Editing a nanobody against an AraC/XylS-type helix-turn-helix protein

An asparagine in a loop between helices marks this site, with a leucine on either side. It belongs to the target, an HTH araC/xylS-type domain-containing protein from Gammaproteobacteria. Nothing here is tested at the bench: all structures and effects on binding are computed predictions.

Target sequence: MRIAKPHQDELVQKVQKWLELHFHEQFSIEDLAQQFNVTLRTLIRHFNSALNLPPNRYLQAIRIEAAQKRLEETEHSIDVIMQAVGYQDPSSFRRLFRKKTGLTPLEYRRRFSRRL

Starting nanobody: QVKLQESGGGLVQPGGSLRLSCASSVPISSFNAMGWYRQAPGKQRELVAGIFSDGGTIYADSVKGRFTISRDDAKNTVFLQMNSLTTEDTAVYYCNAALIRGGRAVRYWGQGTQVTVSS

The predicted pose of the binder on its target:
Amino acid sequence: MRIAKPHQDELVQKVQKWLELHFHEQFSIEDLAQQFNVTLRTLIRHFNSALNLPPNRYLQAIRIEAAQKRLEETEHSIDVIMQAVGYQDPSSFRRLFRKKTGLTPLEYRRRFSRRL
Amino acid sequence: QVKLQESGGGLVQPGGSLRLSCASSVPISSFNAMGWYRQAPGKQRELVAGIFSDGGTIYADSVKGRFTISRDDAKNTVFLQMNSLTTEDTAVYYCNAALIRGGRAVRYWGQGTQVTVSS
Repeated sequence: MRIAKPHQDELVQKVQKWLELHFHEQFSIEDLAQQFNVTLRTLIRHFNSALNLPPNRYLQAIRIEAAQKRLEETEHSIDVIMQAVGYQDPSSFRRLFRKKTGLTPLEYRRRFSRRL
Repeated sequence: QVKLQESGGGLVQPGGSLRLSCASSVPISSFNAMGWYRQAPGKQRELVAGIFSDGGTIYADSVKGRFTISRDDAKNTVFLQMNSLTTEDTAVYYCNAALIRGGRAVRYWGQGTQVTVSS
């Protein structure tokens, strides 16, 4: 296994740490930039350089990962899980989940639930 | 073990073209993003182009319109088509893959391939 070289972008590290605790909350990427006292353009540039992922795609990835985990580990309804990871619109969540995973949330649960 | 292997670098005249390839030892569909960075002597490494699992792309301003990133999931390979090359494009080009796990980015790098643009 080749060892990955870590990035050392201090802004991105701070934002990632905040997102780990708050990804489920409602905010825009513009709000996030303002919270860290940078322009939106600066936040995007730093994320692209450090991670090859703009902030909105990074947030989507961690929310979908969290949804996958809850589908595997709990019996909570799809709507409860959707809200718990920060999505408010069921149609949009189902579409994004399928785009990212190849499966609907229900199909994903049927295949990967650990409670079977 | 994730392993990324670049190929396709070399010496080319200004105005010429090269195509870089990055083969992955694991399905590239498993990554959130793949892309190319470059580093010229005495300069910082910079993002050149990125491609996401859904096919979306990003490009550095300096290469827009000249470079095209693409992916072939069946071959586990990402490509960078570089056209209209100038001496300012001379650098080591590194393949990169990013995976979000536990809310953090895990990043994998190739060893790099030299691109030299010289008349």

Numbering runs sequentially along each chain, without an antibody scheme. At the start, the binder's Met34 hydrogen-bonds through its backbone to that asparagine, Asn52, while CDR2 meets the target's Arg57 and CDR3 reaches its Tyr58 and Glu65. Every edit is to the binder. Each design is compared with the reference, the best so far, beginning with the starting nanobody.

Ala105 to Asp, in CDR3, gives a better predicted binder and becomes the reference. Both side chains lie against the target's Leu51, and the binder's Gly103 loses its backbone hydrogen bond to the target's Tyr58. These contacts do not explain the gain.

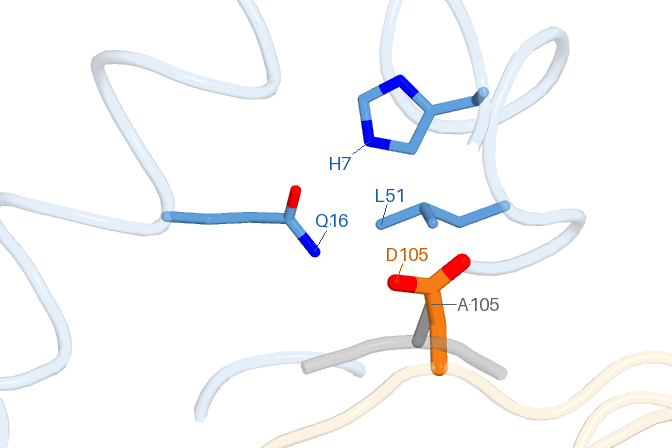
Ala105 to Asp near the target's His7, Gln16 and Leu51, with the old side chain gray, the new one orange and target residues blue. Each close-up shows one of several predicted models, with close polar atoms joined by dashes; only those that persist from model to model count as bonds in the text.

Tyr108 to Asn, in CDR3, ranks lower and is dropped. The tyrosine rests on the target's Arg2, whereas asparagine finds no lasting partner. Although the binder's Gly103 regains its hydrogen bond, losing the broad ring probably matters more.

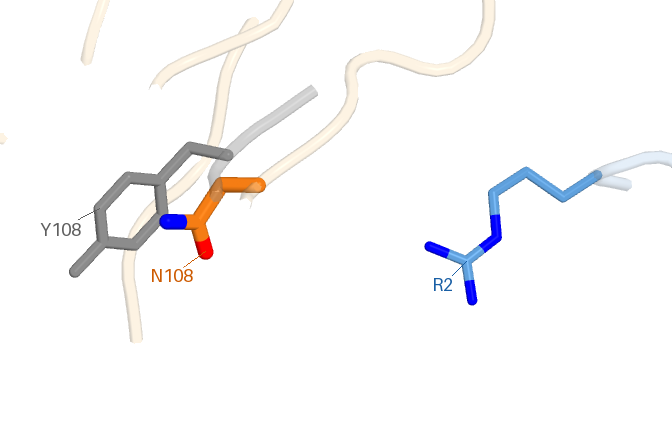
Tyr108 to Asn beside the target's Arg2.

Ile100 to Val, also in CDR3, is expected to hurt badly and is discarded. Isoleucine sits among the target's Leu53, Tyr58, Ala61 and Ile62; with valine, the binder cannot be placed reliably. Valine is only one carbon smaller, which suggests that this hydrophobic patch needs close filling.

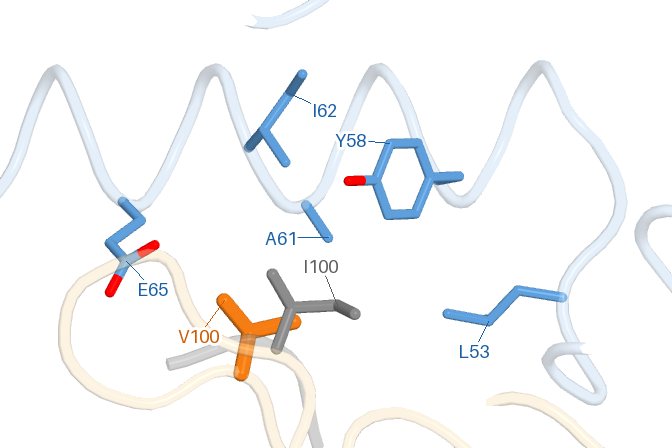
Ile100 to Val, laid onto the reference pose, among the target's Leu53, Tyr58, Ala61, Ile62 and Glu65.

The next design combines Ala33 to Thr in CDR1 with Asp105 to Ser and Arg107 to Leu in CDR3. It ranks higher, and all three edits carry forward. Thr33 keeps alanine's packing on the target's Asn52 and Leu53 and adds a hydrogen bond to the Asn52 backbone. Ser105 trades contact with the target's Leu51 for a hydrogen bond to its Gln16. Leu107 gives up arginine's bond to the backbone of the target's Ala50, but still touches His7 and pairs backbone to backbone with Lys5. Other contacts shift too, and no single edit can take the credit.

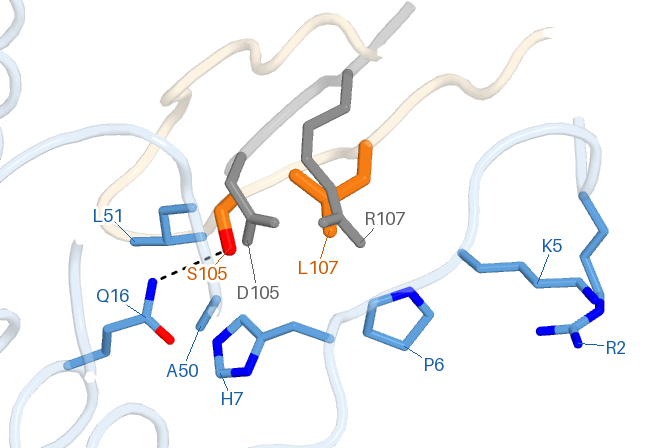
Arg107 to Leu and Asp105 to Ser near the target's Lys5, His7, Gln16, Ala50 and Leu51.

Asp54 to Glu, in CDR2, is expected to help and enters the reference. The acid keeps its salt bridge to the target's Arg57 and switches another from Lys99 to Lys100, while still leaning on Lys99. The binder's Gly55 gains a backbone hydrogen bond to Arg57. The extra reach plausibly suits this basic cluster.

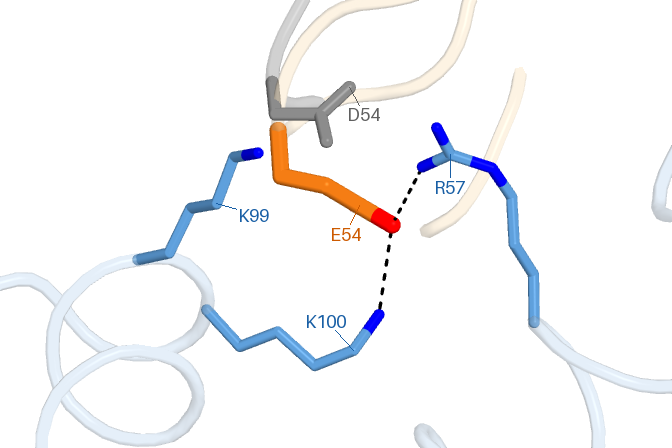
Asp54 to Glu facing the target's Arg57, Lys99 and Lys100.

Leu107 to Val makes a far poorer predicted binder and is not kept. Leucine bonds with the backbone of the target's Lys5 and covers His7, but the valine design has no dependable pose. Perhaps a shorter side chain, branched next to the backbone, fits this stretch poorly.

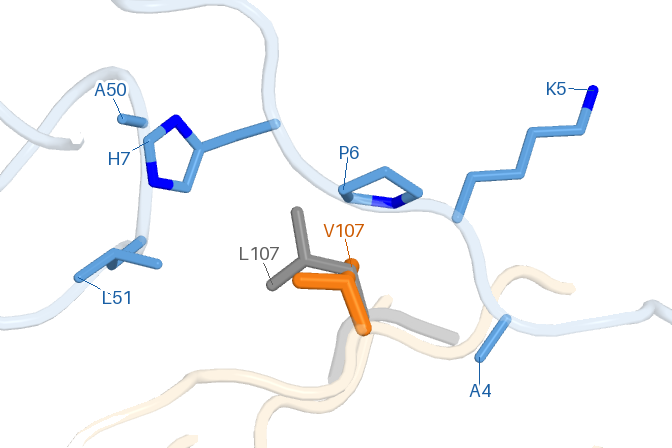
Leu107 to Val beside the target's Ala4, Lys5, Pro6 and His7.

Asn32 to Gly in CDR1, together with Phe52 to Ala in CDR2, ranks far lower, so the reference stands. Asn32 only grazes the target's Ala61, whereas the binder's Phe52 covers the target's Leu53, Pro54 and Arg57. No trustworthy pose remains. Removing the ring is the likelier cause, though the edits are not tested separately.

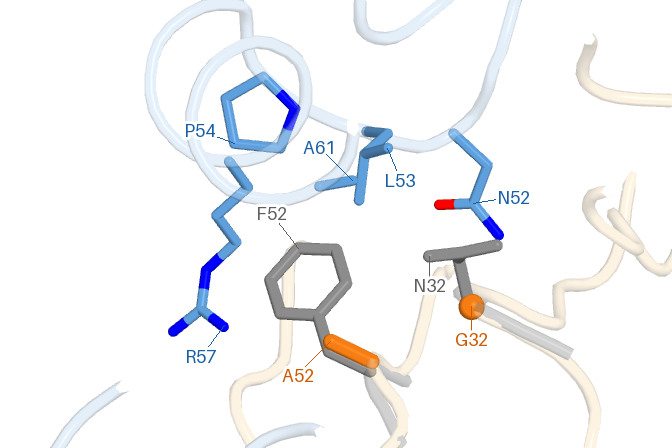
Phe52 to Ala and Asn32 to Gly, laid onto the reference pose, near the target's Leu53, Pro54, Arg57 and Ala61.

Leu107 to Asp is expected to hurt greatly and is set aside. The binder moves to a different pose, where aspartate forms a salt bridge with the target's Arg111 in place of leucine's contacts with Lys5 and His7. As with valine, a short side chain seems unable to hold the original arrangement, and a new ion pair does not make up for that.

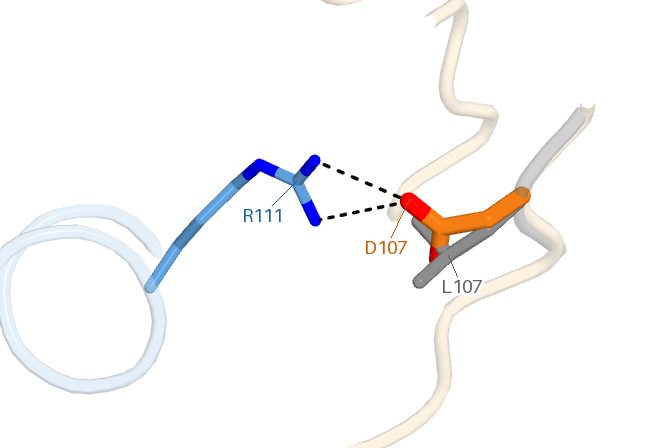
Leu107 to Asp with the target's Arg111, the earlier binder laid onto the new pose.

With Ala98 to Val, in CDR3, the design is a better predicted binder and takes over as the reference. Alanine hardly reaches the target's Leu51, while valine packs against it, probably filling a small hydrophobic gap. The binder's Val106 also picks up contact with the target's Ala4.

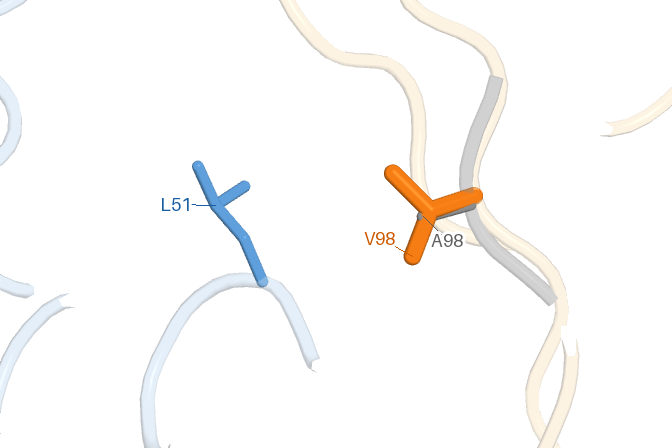
Ala98 to Val beside the target's Leu51.

Gly102 to Arg and Gly103 to Phe, neighbors in CDR3, together rank higher and are both kept. Their backbones retain the glycines' hydrogen bonds to the target's Glu65 and Tyr58, respectively. The new ring also settles against the target's Glu20, Phe23 and Ile62. Covering that largely hydrophobic surface is a plausible source of the gain, but the arginine's share is unknown.

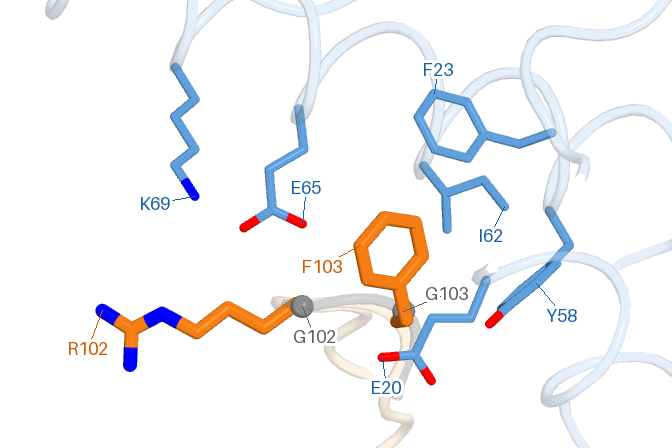
Gly103 to Phe and Gly102 to Arg near the target's Glu20, Phe23, Tyr58, Ile62, Glu65 and Lys69.

Pairing Glu54 to Gln with Val98 to Met yields a poorer predicted binder, and neither edit stays. Glutamine still lies against the target's Lys99 and Lys100 and gains a backbone hydrogen bond to Lys99, but the salt bridges go. Methionine reaches past the target's Leu51 to Leu53, while the binder's Ile100 loses touch with Leu53 and Ala61. Lost charge, crowding of Ile100, or both could be responsible.

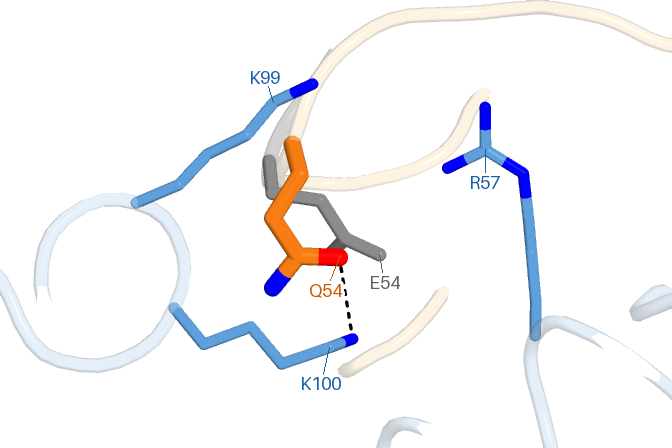
Glu54 to Gln facing the target's Arg57, Lys99 and Lys100.

Gly35 to Phe, in CDR1, ranks far lower and is abandoned. Glycine just brushes the target's Asn52, and with phenylalanine no convincing complex emerges. There is probably no room for a ring so near the target's loop.

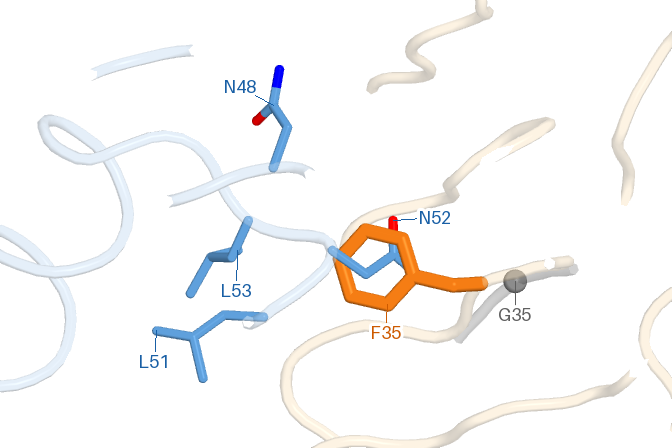
Gly35 to Phe, laid onto the reference pose, near the target's Asn48, Leu51, Asn52 and Leu53.

Glu54 to Tyr ranks about level, leaving glutamate in the reference. In place of salt bridges, tyrosine hydrogen-bonds to the target's Arg57 and Gln60 and lies along Arg57, Leu96, Lys99 and Lys100. Wider packing and new polar contacts apparently offset the lost charge, so an acid is not essential here.

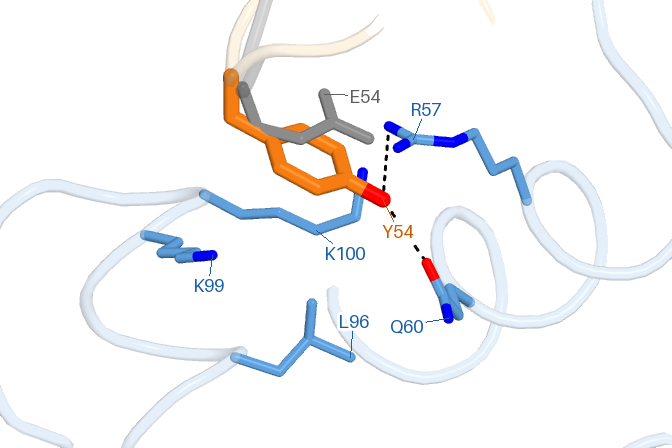
Glu54 to Tyr among the target's Arg57, Gln60, Leu96, Lys99 and Lys100.

Tyr108 to Phe leaves predicted binding essentially unchanged and is not adopted. Either ring rests on the target's Ala4. Taken with the earlier asparagine design, this suggests that the ring matters and its hydroxyl does not.

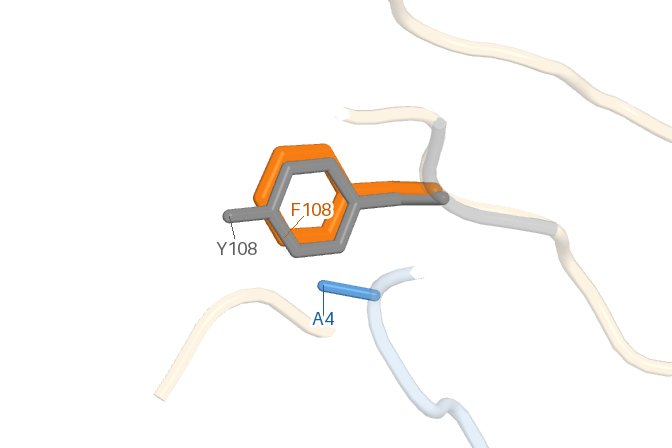
Tyr108 to Phe beside the target's Ala4.

Ser105 to Gly makes little difference to the ranking, and serine stays. The hydrogen bond to the target's Gln16 disappears, leaving only faint contacts nearby, and the binder's Leu107 slips off the target's His7. The binder's Asn96 gains a hydrogen bond to the target's Asn52. Serine's bond appears dispensable, or at least easily offset.

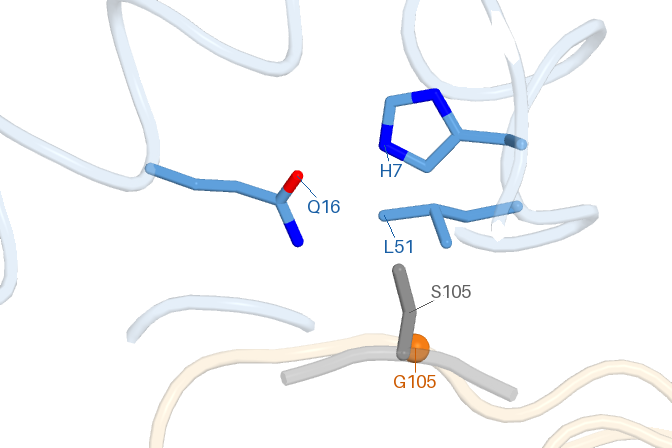
Ser105 to Gly near the target's His7, Gln16 and Leu51.

Thr33 to Tyr in CDR1 with Asn96 to Ser in CDR3 is a much poorer predicted binder and is not carried forward. Tyrosine still packs on the target's Asn52 and Leu53 but lacks threonine's hydrogen bonds. Ser96 bonds to Asn52, which Asn96 scarcely touched, yet the binder's Met34 loses its bond to Asn52, and its Tyr37 lets go of the target backbone at Ser49 and Asn52. The bulky ring may pry this network apart, though serine could contribute.

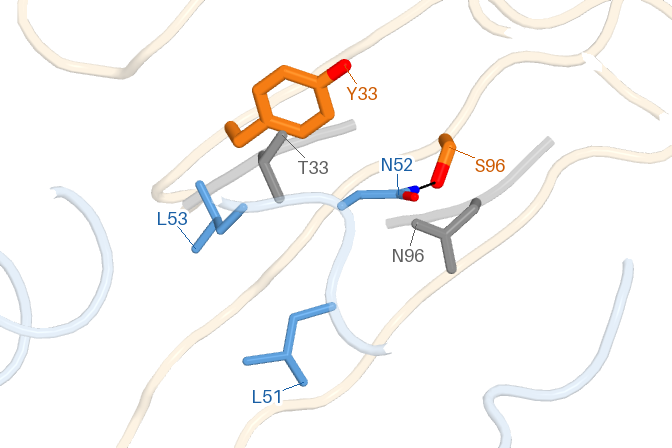
Thr33 to Tyr and Asn96 to Ser around the target's Leu51, Asn52 and Leu53.

Gly50 to Asp, in CDR2, is expected to hurt severely, and the reference holds. This glycine also sits at the edge of the target's Asn52, and the aspartate design finds no reliable pose. Added bulk or a buried charge may be the reason.

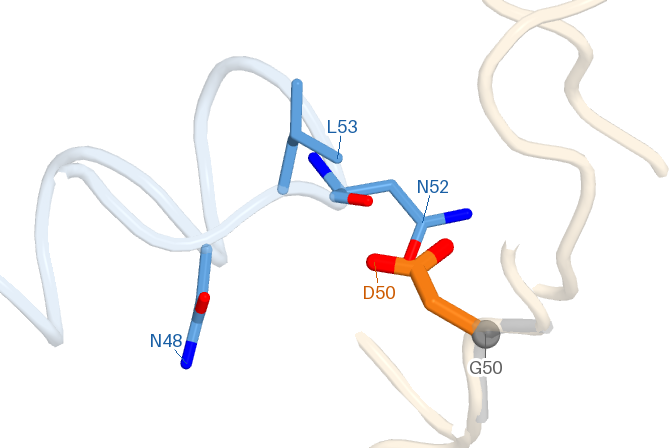
Gly50 to Asp, laid onto the reference pose, near the target's Asn48, Asn52 and Leu53.

The best design overall is the one that introduces Arg102 and Phe103, and it also carries Thr33, Glu54, Val98, Ser105 and Leu107. It ranks far above the starting nanobody, and its interface is predicted with confidence.

Final nanobody: QVKLQESGGGLVQPGGSLRLSCASSVPISSFNTMGWYRQAPGKQRELVAGIFSEGGTIYADSVKGRFTISRDDAKNTVFLQMNSLTTEDTAVYYCNAVLIRRFRSVLYWGQGTQVTVSS

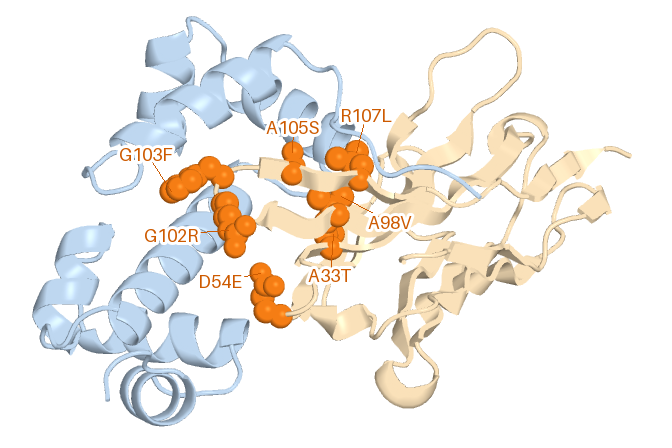
The whole final complex, with the target pale blue, the binder pale orange and side chains that differ from the start as orange spheres.

The predictions favor a binder that holds the target's Asn52 and nearby backbone with hydrogen bonds from Thr33, the Met34 backbone and framework Tyr37, leaving glycine at binder positions 35 and 50. Around that center they favor closely fitted hydrophobic side chains: Val98 on the target's Leu51, Ile100 against its Leu53 and Tyr58, and probably the rings of Phe52 over its Pro54 and Phe103 against its Phe23 and Ile62.

At the edges, binder position 54 does well with glutamate or tyrosine facing the target's Arg57, Lys99 and Lys100. The target's N-terminal stretch suits leucine at binder position 107 and an aromatic ring at 108, while position 105 accepts serine or glycine. The predictions argue against shortening binder residues 100 or 107, trading the ring at 108 for a small polar group, and crowding the target's Asn52 with bulk or charge.